The target was the hydrogenase maturation factor HoxT/HybE from Gammaproteobacteria.

Target sequence: MSVWVEDLSGRLTVAFHRIHETRMRGLPILNPALSVQVVGARAHAGDWLGVLVTPWCMNLVLIPGTDSEVRPGPQGSKLEIDLPGGRCELIASEEAGIGRFAACSIFSPMGGFPDQATAVATAEAVLDGLLSEPAHSWPTSAAGISRRDLLRGRLGS

Starting minibinder sequence: SEWTILLQFFQPYYDYYLEQNEENGGLSIEEIIEKVERLMRKYFPDYDDDVIEEVVDFFRRRR

Co-folded model of the target and the binder:
Amino acid sequence: MSVWVEDLSGRLTVAFHRIHETRMRGLPILNPALSVQVVGARAHAGDWLGVLVTPWCMNLVLIPGTDSEVRPGPQGSKLEIDLPGGRCELIASEEAGIGRFAACSIFSPMGGFPDQATAVATAEAVLDGLLSEPAHSWPTSAAGISRRDLLRGRLGS
Amino acid sequence: SEWTILLQFFQPYYDYYLEQNEENGGLSIEEIIEKVERLMRKYFPDYDDDVIEEVVDFFRRRR
Repeated sequence: MSVWVEDLSGRLTVAFHRIHETRMRGLPILNPALSVQVVGARAHAGDWLGVLVTPWCMNLVLIPGTDSEVRPGPQGSKLEIDLPGGRCELIASEEAGIGRFAACSIFSPMGGFPDQATAVATAEAVLDGLLSEPAHSWPTSAAGISRRDLLRGRLGS
Repeated sequence: SEWTILLQFFQPYYDYYLEQNEENGGLSIEEIIEKVERLMRKYFPDYDDDVIEEVVDFFRRRR
């Protein structure tokens, strides 16, 4: 893993750990079995690409490299990228210590994950699927429930 | 920011309800937005009301 990738992974971890301790503190949606962790970070076409696991969400994250043609626009604007597993729509965001990046939600909330190892394994499987052939199906989470079921069952009432 | 947290947390939930509405036609867009706003206030009770309204307006514009 290159030093550049590790540096950005550390910055993302610090920023989201701070969010966890401040903006998210005490919220009922937090899964207390989980912590902030970057999973599978790598350089992809000159950009940082990885999955961010938190107690409240699992997001695919892209942080543009210095010479990248990918330029996330203002906060909230859309960005589309082509990965081998499909075209992904990301939402532009900005955070102190990181700058501008783009992200899309894989899971929101995270109540279906019994522990960190399960969330990490799921993040790895999702990333493998996104970087593989387009016919690849989304893996069932290690908790035995799909992303669609998590969204449907955890927030609906 | 609270805005980014709310937007990214609720974007897939809002998209899911839009898909269900197109298939079933059971809820108006305004009813979907009200549902999402209610969940924002339920799960993020201490977030600034103005920020919640801004994210709700953003979803309304995305239709």

All structures and effects on binding described here came from computational prediction, and none was measured in a laboratory.

Trial 1 put isoleucine in place of Tyr17, in the binder's first helix. The predicted affinity roughly equalled that of the starting design, which remained the baseline. Neither side chain made a lasting contact with the target, which probably explained the tolerance. Elsewhere, binder Thr4 and Gln8 lost their hydrogen bonds to the target, while binder Pro12 settled against target Ser108.

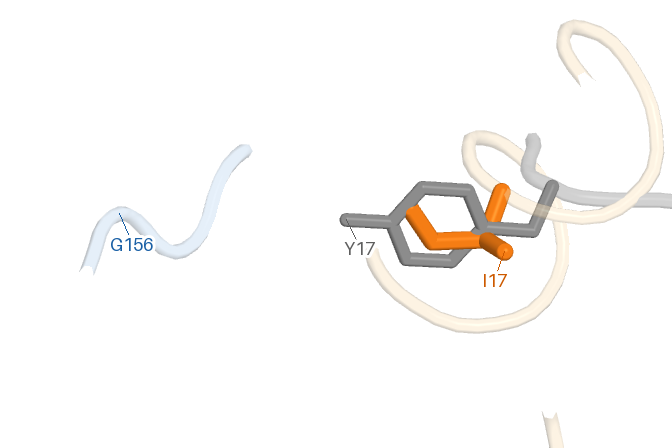
Isoleucine in place of Tyr17 with target Gly156, showing the old side chain in gray, the new one in orange and the target in blue. These views use one predicted model apiece and draw its polar contacts as dashes; a bond that most other predictions lack is treated as absent in the text.

Trial 2, histidine in place of Leu7, vs. the baseline: far stronger predicted binding. This first-helix leucine had rested against target Ile91, whereas histidine only grazed Ile91 and Ser93. The binder shifted, and its Gln8 traded hydrogen bonds with target Ile91 and Ser93 for one with Trp56, plus packing against Phe16. Binder Ser1 gained a hydrogen bond to target Gln75, and binder Ile5 left target Met24. The benefit seemed to come from this new seating more than from histidine's own contacts. His7 was carried forward.

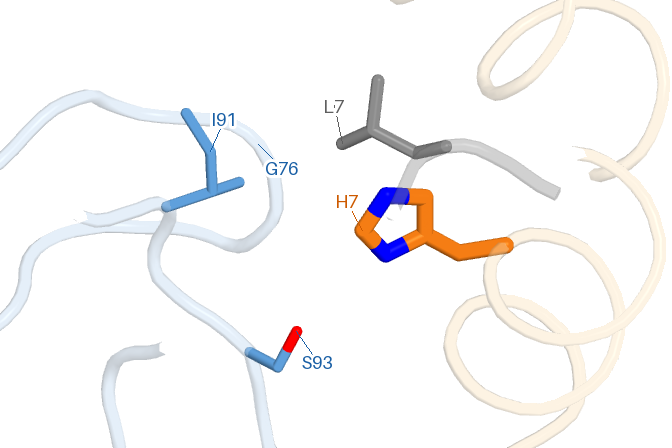
Histidine in place of Leu7, with target Gly76, Ile91 and Ser93.

In trial 3, tyrosine in place of Phe44 basically pushed predicted binding far downward. Phe44, in the loop after the second helix, had leaned on target Arg23. The variant could not be placed reliably on the target, so no contacts explained why one added hydroxyl cost so much in this design.

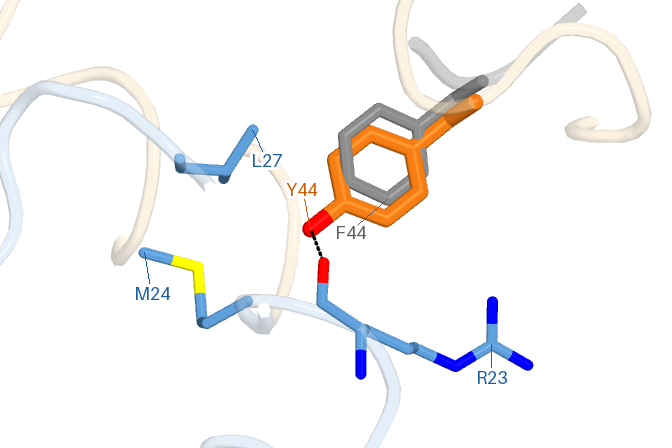
Tyrosine in place of Phe44, with target Arg23, Met24 and Leu27.

In trial 4, the predicted affinity conferred by phenylalanine in place of Tyr47 trailed that of the baseline by a wide margin. This loop tyrosine had both packed against target Arg23 and hydrogen-bonded to it. Removing the hydroxyl may have loosened that attachment, but the variant's binding position was too uncertain to confirm this.

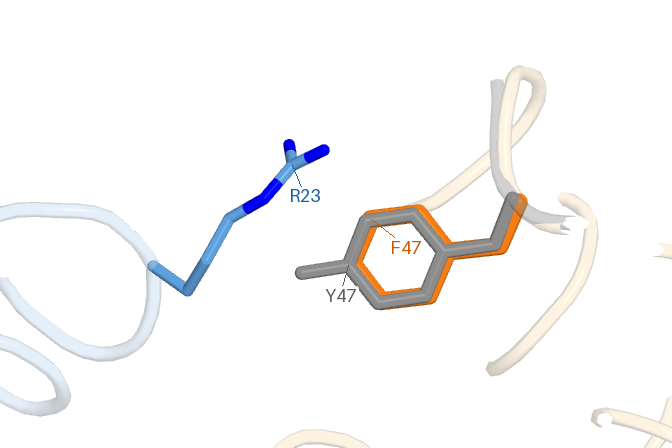
Phenylalanine in place of Tyr47, with the variant laid onto the earlier design's pose beside target Arg23.

Trial 5, asparagine in place of Asp15, vs. the baseline: far weaker in the prediction. From the first helix, aspartate had packed against target Ser108 and formed a hydrogen bond with it. Asparagine held no steady contact, and binder Arg62 also came away from target Ile91. Since the two side chains are similar in size, the likely difference was the charged carboxylate, a better hydrogen-bond acceptor than an amide.

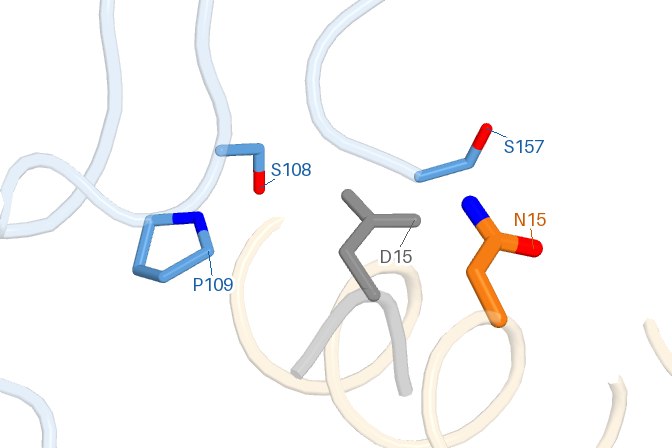
Asparagine in place of Asp15, with target Ser108, Pro109 and Ser157.

In trial 6, alanine in place of Pro12 pushed predicted binding sharply upward. Proline had touched target Ile29, Trp56 and Pro109; alanine kept Ile29 and Pro109 and added a backbone hydrogen bond to Ser108. Its neighbours joined in, with the backbone of binder Gln11 bonding to target Ser108 and binder Tyr13 to the backbone of target Ile29. Binder Phe9 and Arg62 lost their packing against target Met24 and Ile91, respectively. Proline lacks an amide hydrogen and disrupts helices, so alanine plausibly let the first helix lie more favorably along the target. The baseline now carried His7 and Ala12.

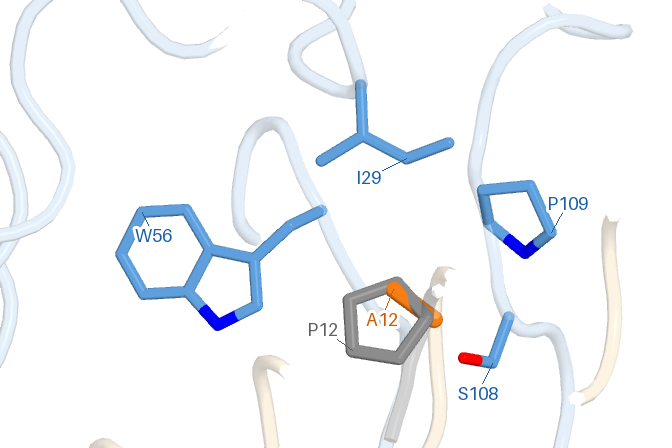
Alanine in place of Pro12, with target Ile29, Trp56, Ser108 and Pro109.

In trial 7, the computed affinity with methionine in place of Tyr43 trailed that of the baseline. The second-helix tyrosine had lain against target Leu27, while methionine only brushed Leu27 and Arg23. Among other rearrangements, the hydrogen bonds from binder Ala12 and Tyr13 disappeared. A rigid ring may have supported this edge of the interface better than a flexible chain.

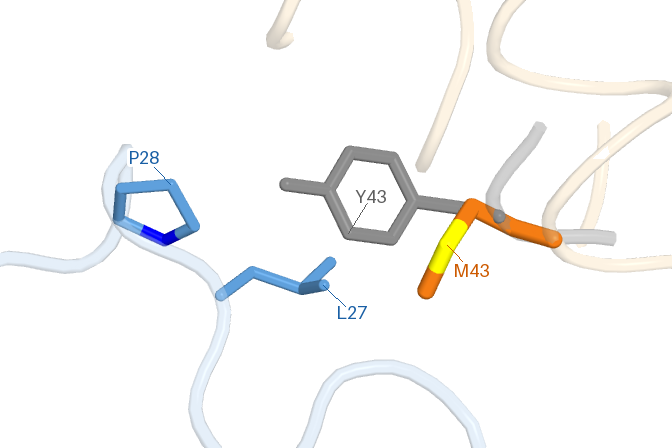
Methionine in place of Tyr43, with target Leu27 and Pro28.

Trial 8, leucine in place of Thr4, vs. the baseline: about equivalent in modelled binding. Early in the first helix, threonine had touched target Phe16 and hydrogen-bonded to the backbone of Glu94. Leucine gave up that bond but packed against target Phe16, Glu95 and Phe101, while binder Ala12 lost its bond to target Ser108. Broader packing apparently offset the polar losses, and the mutation was not kept.

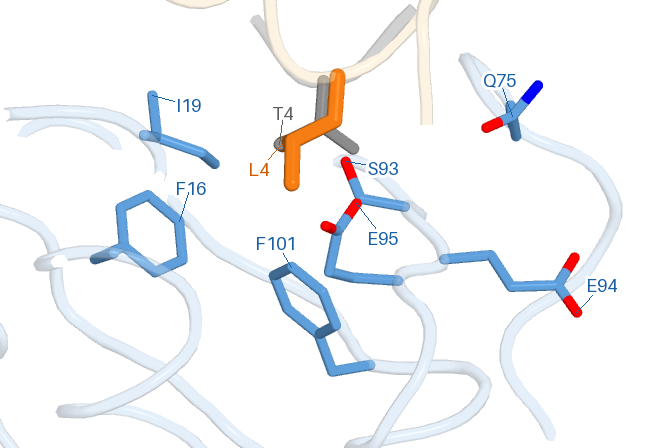
Leucine in place of Thr4, with target residues including Phe16, Glu94, Glu95 and Phe101.

In trial 9, phenylalanine in place of Gln8 basically pushed expected binding downward. The ring retained this first-helix position's contact with target Phe16 and packed against Trp56 and Cys57, but it could not reproduce glutamine's hydrogen bond to Trp56. Binder Thr4 also left target Phe16, and binder Ala12 lost its bond to target Ser108. The site seemed to prefer a slender polar group to added hydrophobic bulk.

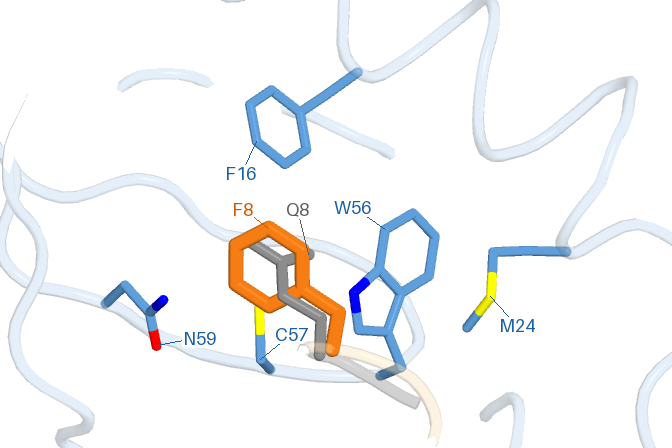
Phenylalanine in place of Gln8, with target residues including Phe16, Trp56 and Cys57.

In trial 10, the predicted affinity conferred by histidine in place of Glu54 about equalled that of the baseline, which was retained. Both residues, on the third helix, scarcely reached target Gln75. Binder Thr4 gained a hydrogen bond to target Glu95 and binder His7 met target Ile91, while binder Tyr47 lost its hydrogen bond to target Arg23. That last bond therefore appeared dispensable in at least one setting.

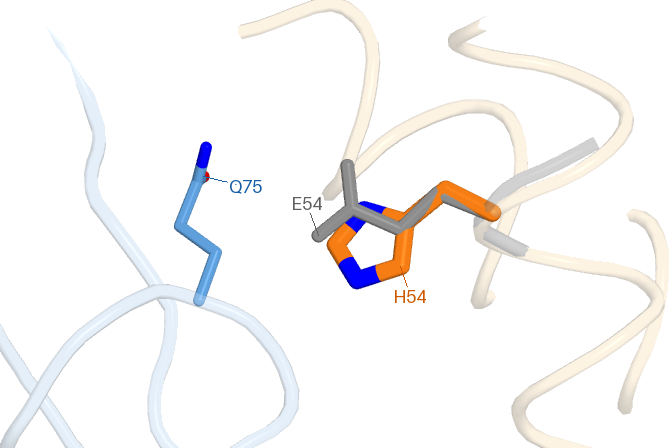
Histidine in place of Glu54, with target Gln75.

Trial 11, valine in place of Gln11, vs. the baseline: weaker computed binding. The position's own hydrogen bond to target Ser108 survived, as it came from the backbone. The losses lay elsewhere, between binder Thr4 and target Phe16, binder Ala12 and target Ser108, and in the hydrogen bond from binder Tyr47 to target Arg23. Valine branches close to the backbone and suits helices less well than glutamine, so it may have disturbed the seating of the first helix.

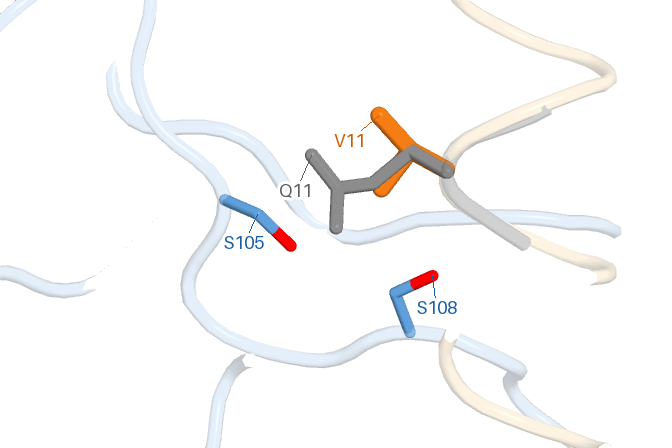
Valine in place of Gln11, with target Ser105 and Ser108.

In trial 12, tryptophan in place of Phe58 moved predicted binding basically nowhere. Both rings reached from the third helix to cover target Gly76 and Ile91, and tryptophan added a hydrogen bond to the Gly76 backbone. The patch accepted a larger aromatic group, but phenylalanine seemingly supplied the useful packing already, and it stayed.

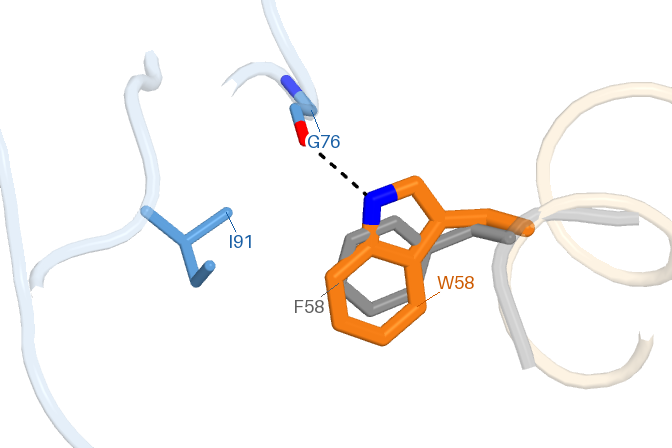
Tryptophan in place of Phe58, with target Gly76 and Ile91.

Trial 13 again put tyrosine in place of Phe44, now in the design containing Ala12. Its modelled affinity roughly equalled that of the baseline. Tyrosine kept the packing against target Arg23 and added a hydrogen bond to its backbone, while first-helix contacts showed both gains and losses. The same mutation had been very costly alongside Pro12, suggesting that tolerance in this loop depended on how the first helix sat. Phe44 was retained.

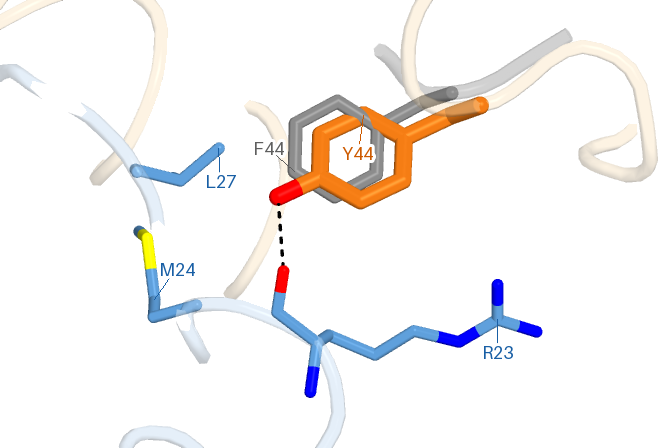
Tyrosine in place of Phe44, drawn with target Arg23, Met24 and Leu27.

Trial 14, tryptophan in place of Phe44, vs. the baseline: weaker predicted binding. Phenylalanine had packed against target Arg23 alone; tryptophan also bonded to its backbone and extended to Met24 and Leu27. However, binder Ala12 lost its packing against target Ile29, as did binder Asp15 against target Ser108. The larger ring may have won its local contacts at the expense of the first helix's fit.

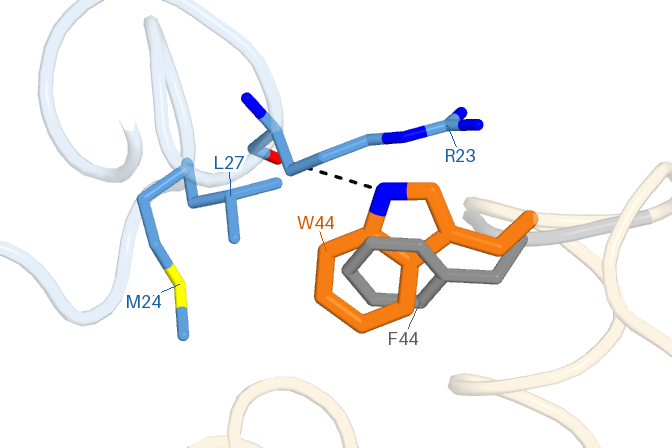
Tryptophan in place of Phe44, with target Arg23, Met24 and Leu27.

In trial 15, proline in place of Phe44 pushed computed binding downward. Proline hardly reached target Arg23, on which the phenyl ring had rested. Binder Asp46 lost its salt bridge to that arginine and binder Tyr47 its hydrogen bond, and new contacts with it from binder Glu2 and Pro45 apparently did not compensate. Removing the ring and constraining the backbone probably altered how the loop cradled the arginine.

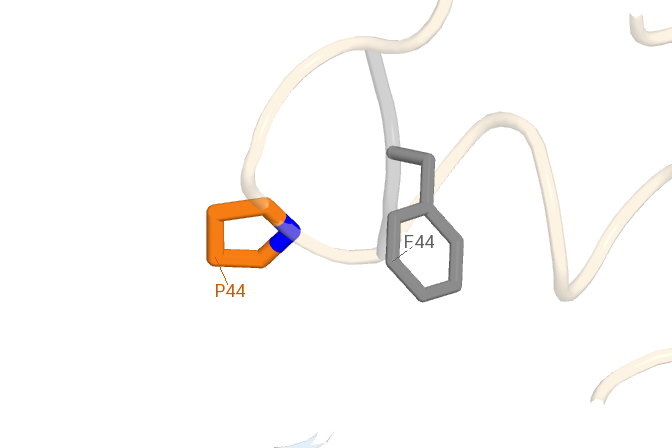
Proline in place of Phe44, with the old binder laid onto the new pose and no target residue near enough to draw.

In trial 16, the expected affinity conferred by alanine in place of Ser1 was level with that of the baseline, so serine stayed. The binder's first residue lost its hydrogen bonds to target Gln75 and the Glu94 backbone but kept its own backbone bond to Glu95. The hydroxyl seemed to add little, perhaps because water competes readily for such bonds at a chain end.

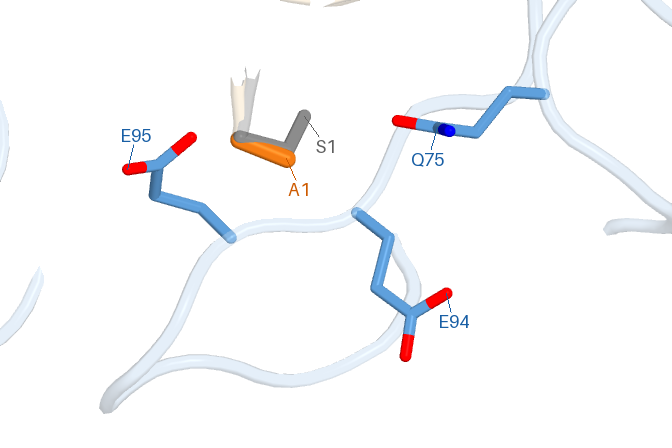
Alanine in place of Ser1, with target Gln75, Glu94 and Glu95.

Trial 17, threonine in place of Ser28, vs. the baseline: essentially equivalent in the prediction. The position lay in the loop between the first two helices, and neither residue engaged the target. This fitted a conservative change away from the interface, and the baseline stood.

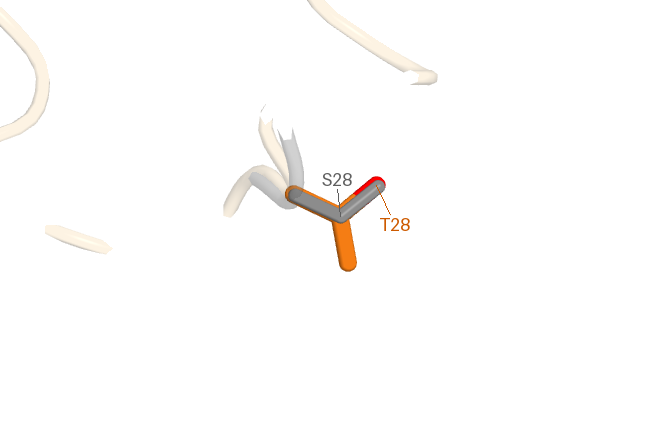
Threonine in place of Ser28, with no target residue close enough to show.

In trial 18, tyrosine in place of Glu22 basically left modelled binding where it was. Neither residue, late in the first helix, held a persistent contact with the target. Exchanging a charge for an aromatic ring presumably mattered little without a partner, and the mutation was dropped.

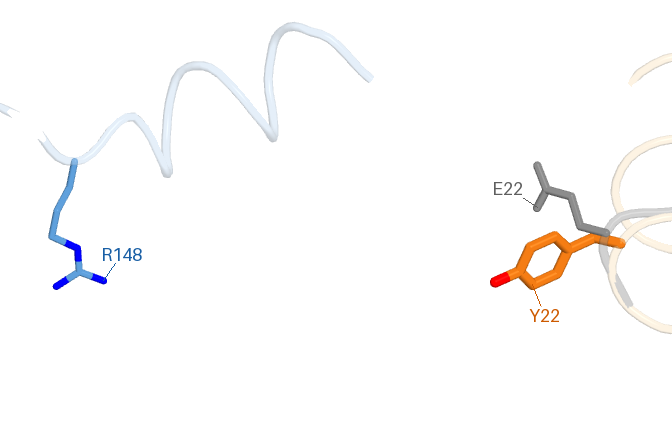
Tyrosine in place of Glu22, with target Arg148.

In trial 19, the predicted affinity conferred by tyrosine in place of Gln8 trailed that of the baseline. Tyrosine packed against target Phe16, Trp56 and Cys57 and hydrogen-bonded to Asn59. As with phenylalanine, however, the bond to target Trp56 vanished and binder Thr4 came off target Phe16. The two aromatic variants together suggested that glutamine's shape and bonding partner mattered more than extra contact.

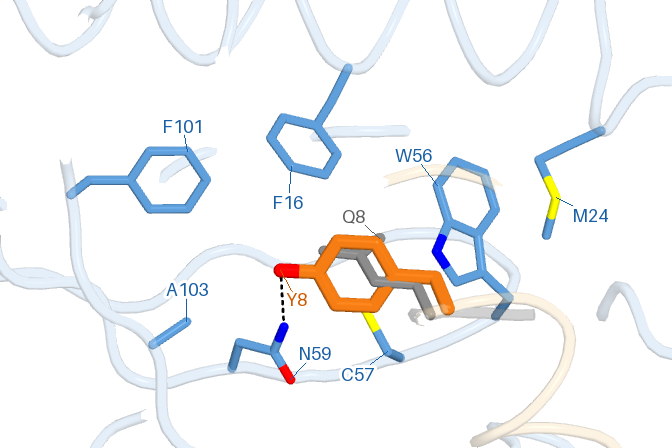
Tyrosine in place of Gln8, with target residues including Phe16, Trp56, Cys57 and Asn59.

The best design overall came from trial 6, with histidine in place of Leu7 and alanine in place of Pro12. It was predicted to bind far better than the starting design, and its interface was modelled with confidence.

Final sequence: SEWTILHQFFQAYYDYYLEQNEENGGLSIEEIIEKVERLMRKYFPDYDDDVIEEVVDFFRRRR

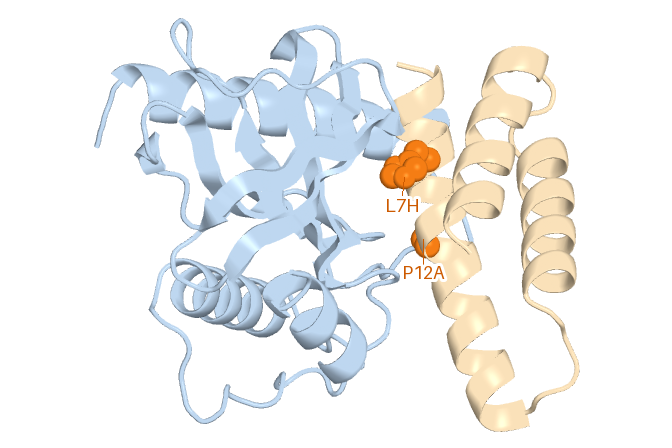
The whole final complex, with the target in pale blue, the binder in pale orange and the side chains that differ from the start as orange spheres.

For this target, the predictions favored a binder whose first helix ran from target Phe16 and Trp56 to Ile29, Ser108 and Pro109. On that helix they preferred histidine to leucine at position 7, glutamine at 8 to bond with target Trp56, glutamine over valine at 11, alanine over proline at 12, and aspartate at 15 beside target Ser108. Binder Trp3, Ile5, Phe9, Tyr13 and Tyr16 supplied further packing, though none was varied.

Beyond that helix, the predictions favored an aromatic ring at binder position 43 against target Leu27, and a loop that surrounded target Arg23 with Phe44, Asp46 and Tyr47. Tyrosine served equally at 44 only once Ala12 was present. Either phenylalanine or tryptophan at binder position 58 suited target Gly76 and Ile91, and either threonine or leucine served at 4.

The changes to avoid, by these predictions, were aromatic bulk at binder position 8, asparagine at 15, methionine at 43, tryptophan or proline at 44, and phenylalanine at 47. Mutations at the first residue or away from the interface made little difference. Extra contacts at a single residue did not by themselves raise predicted affinity, and both large gains came with new hydrogen bonds from other residues in or beside the first helix.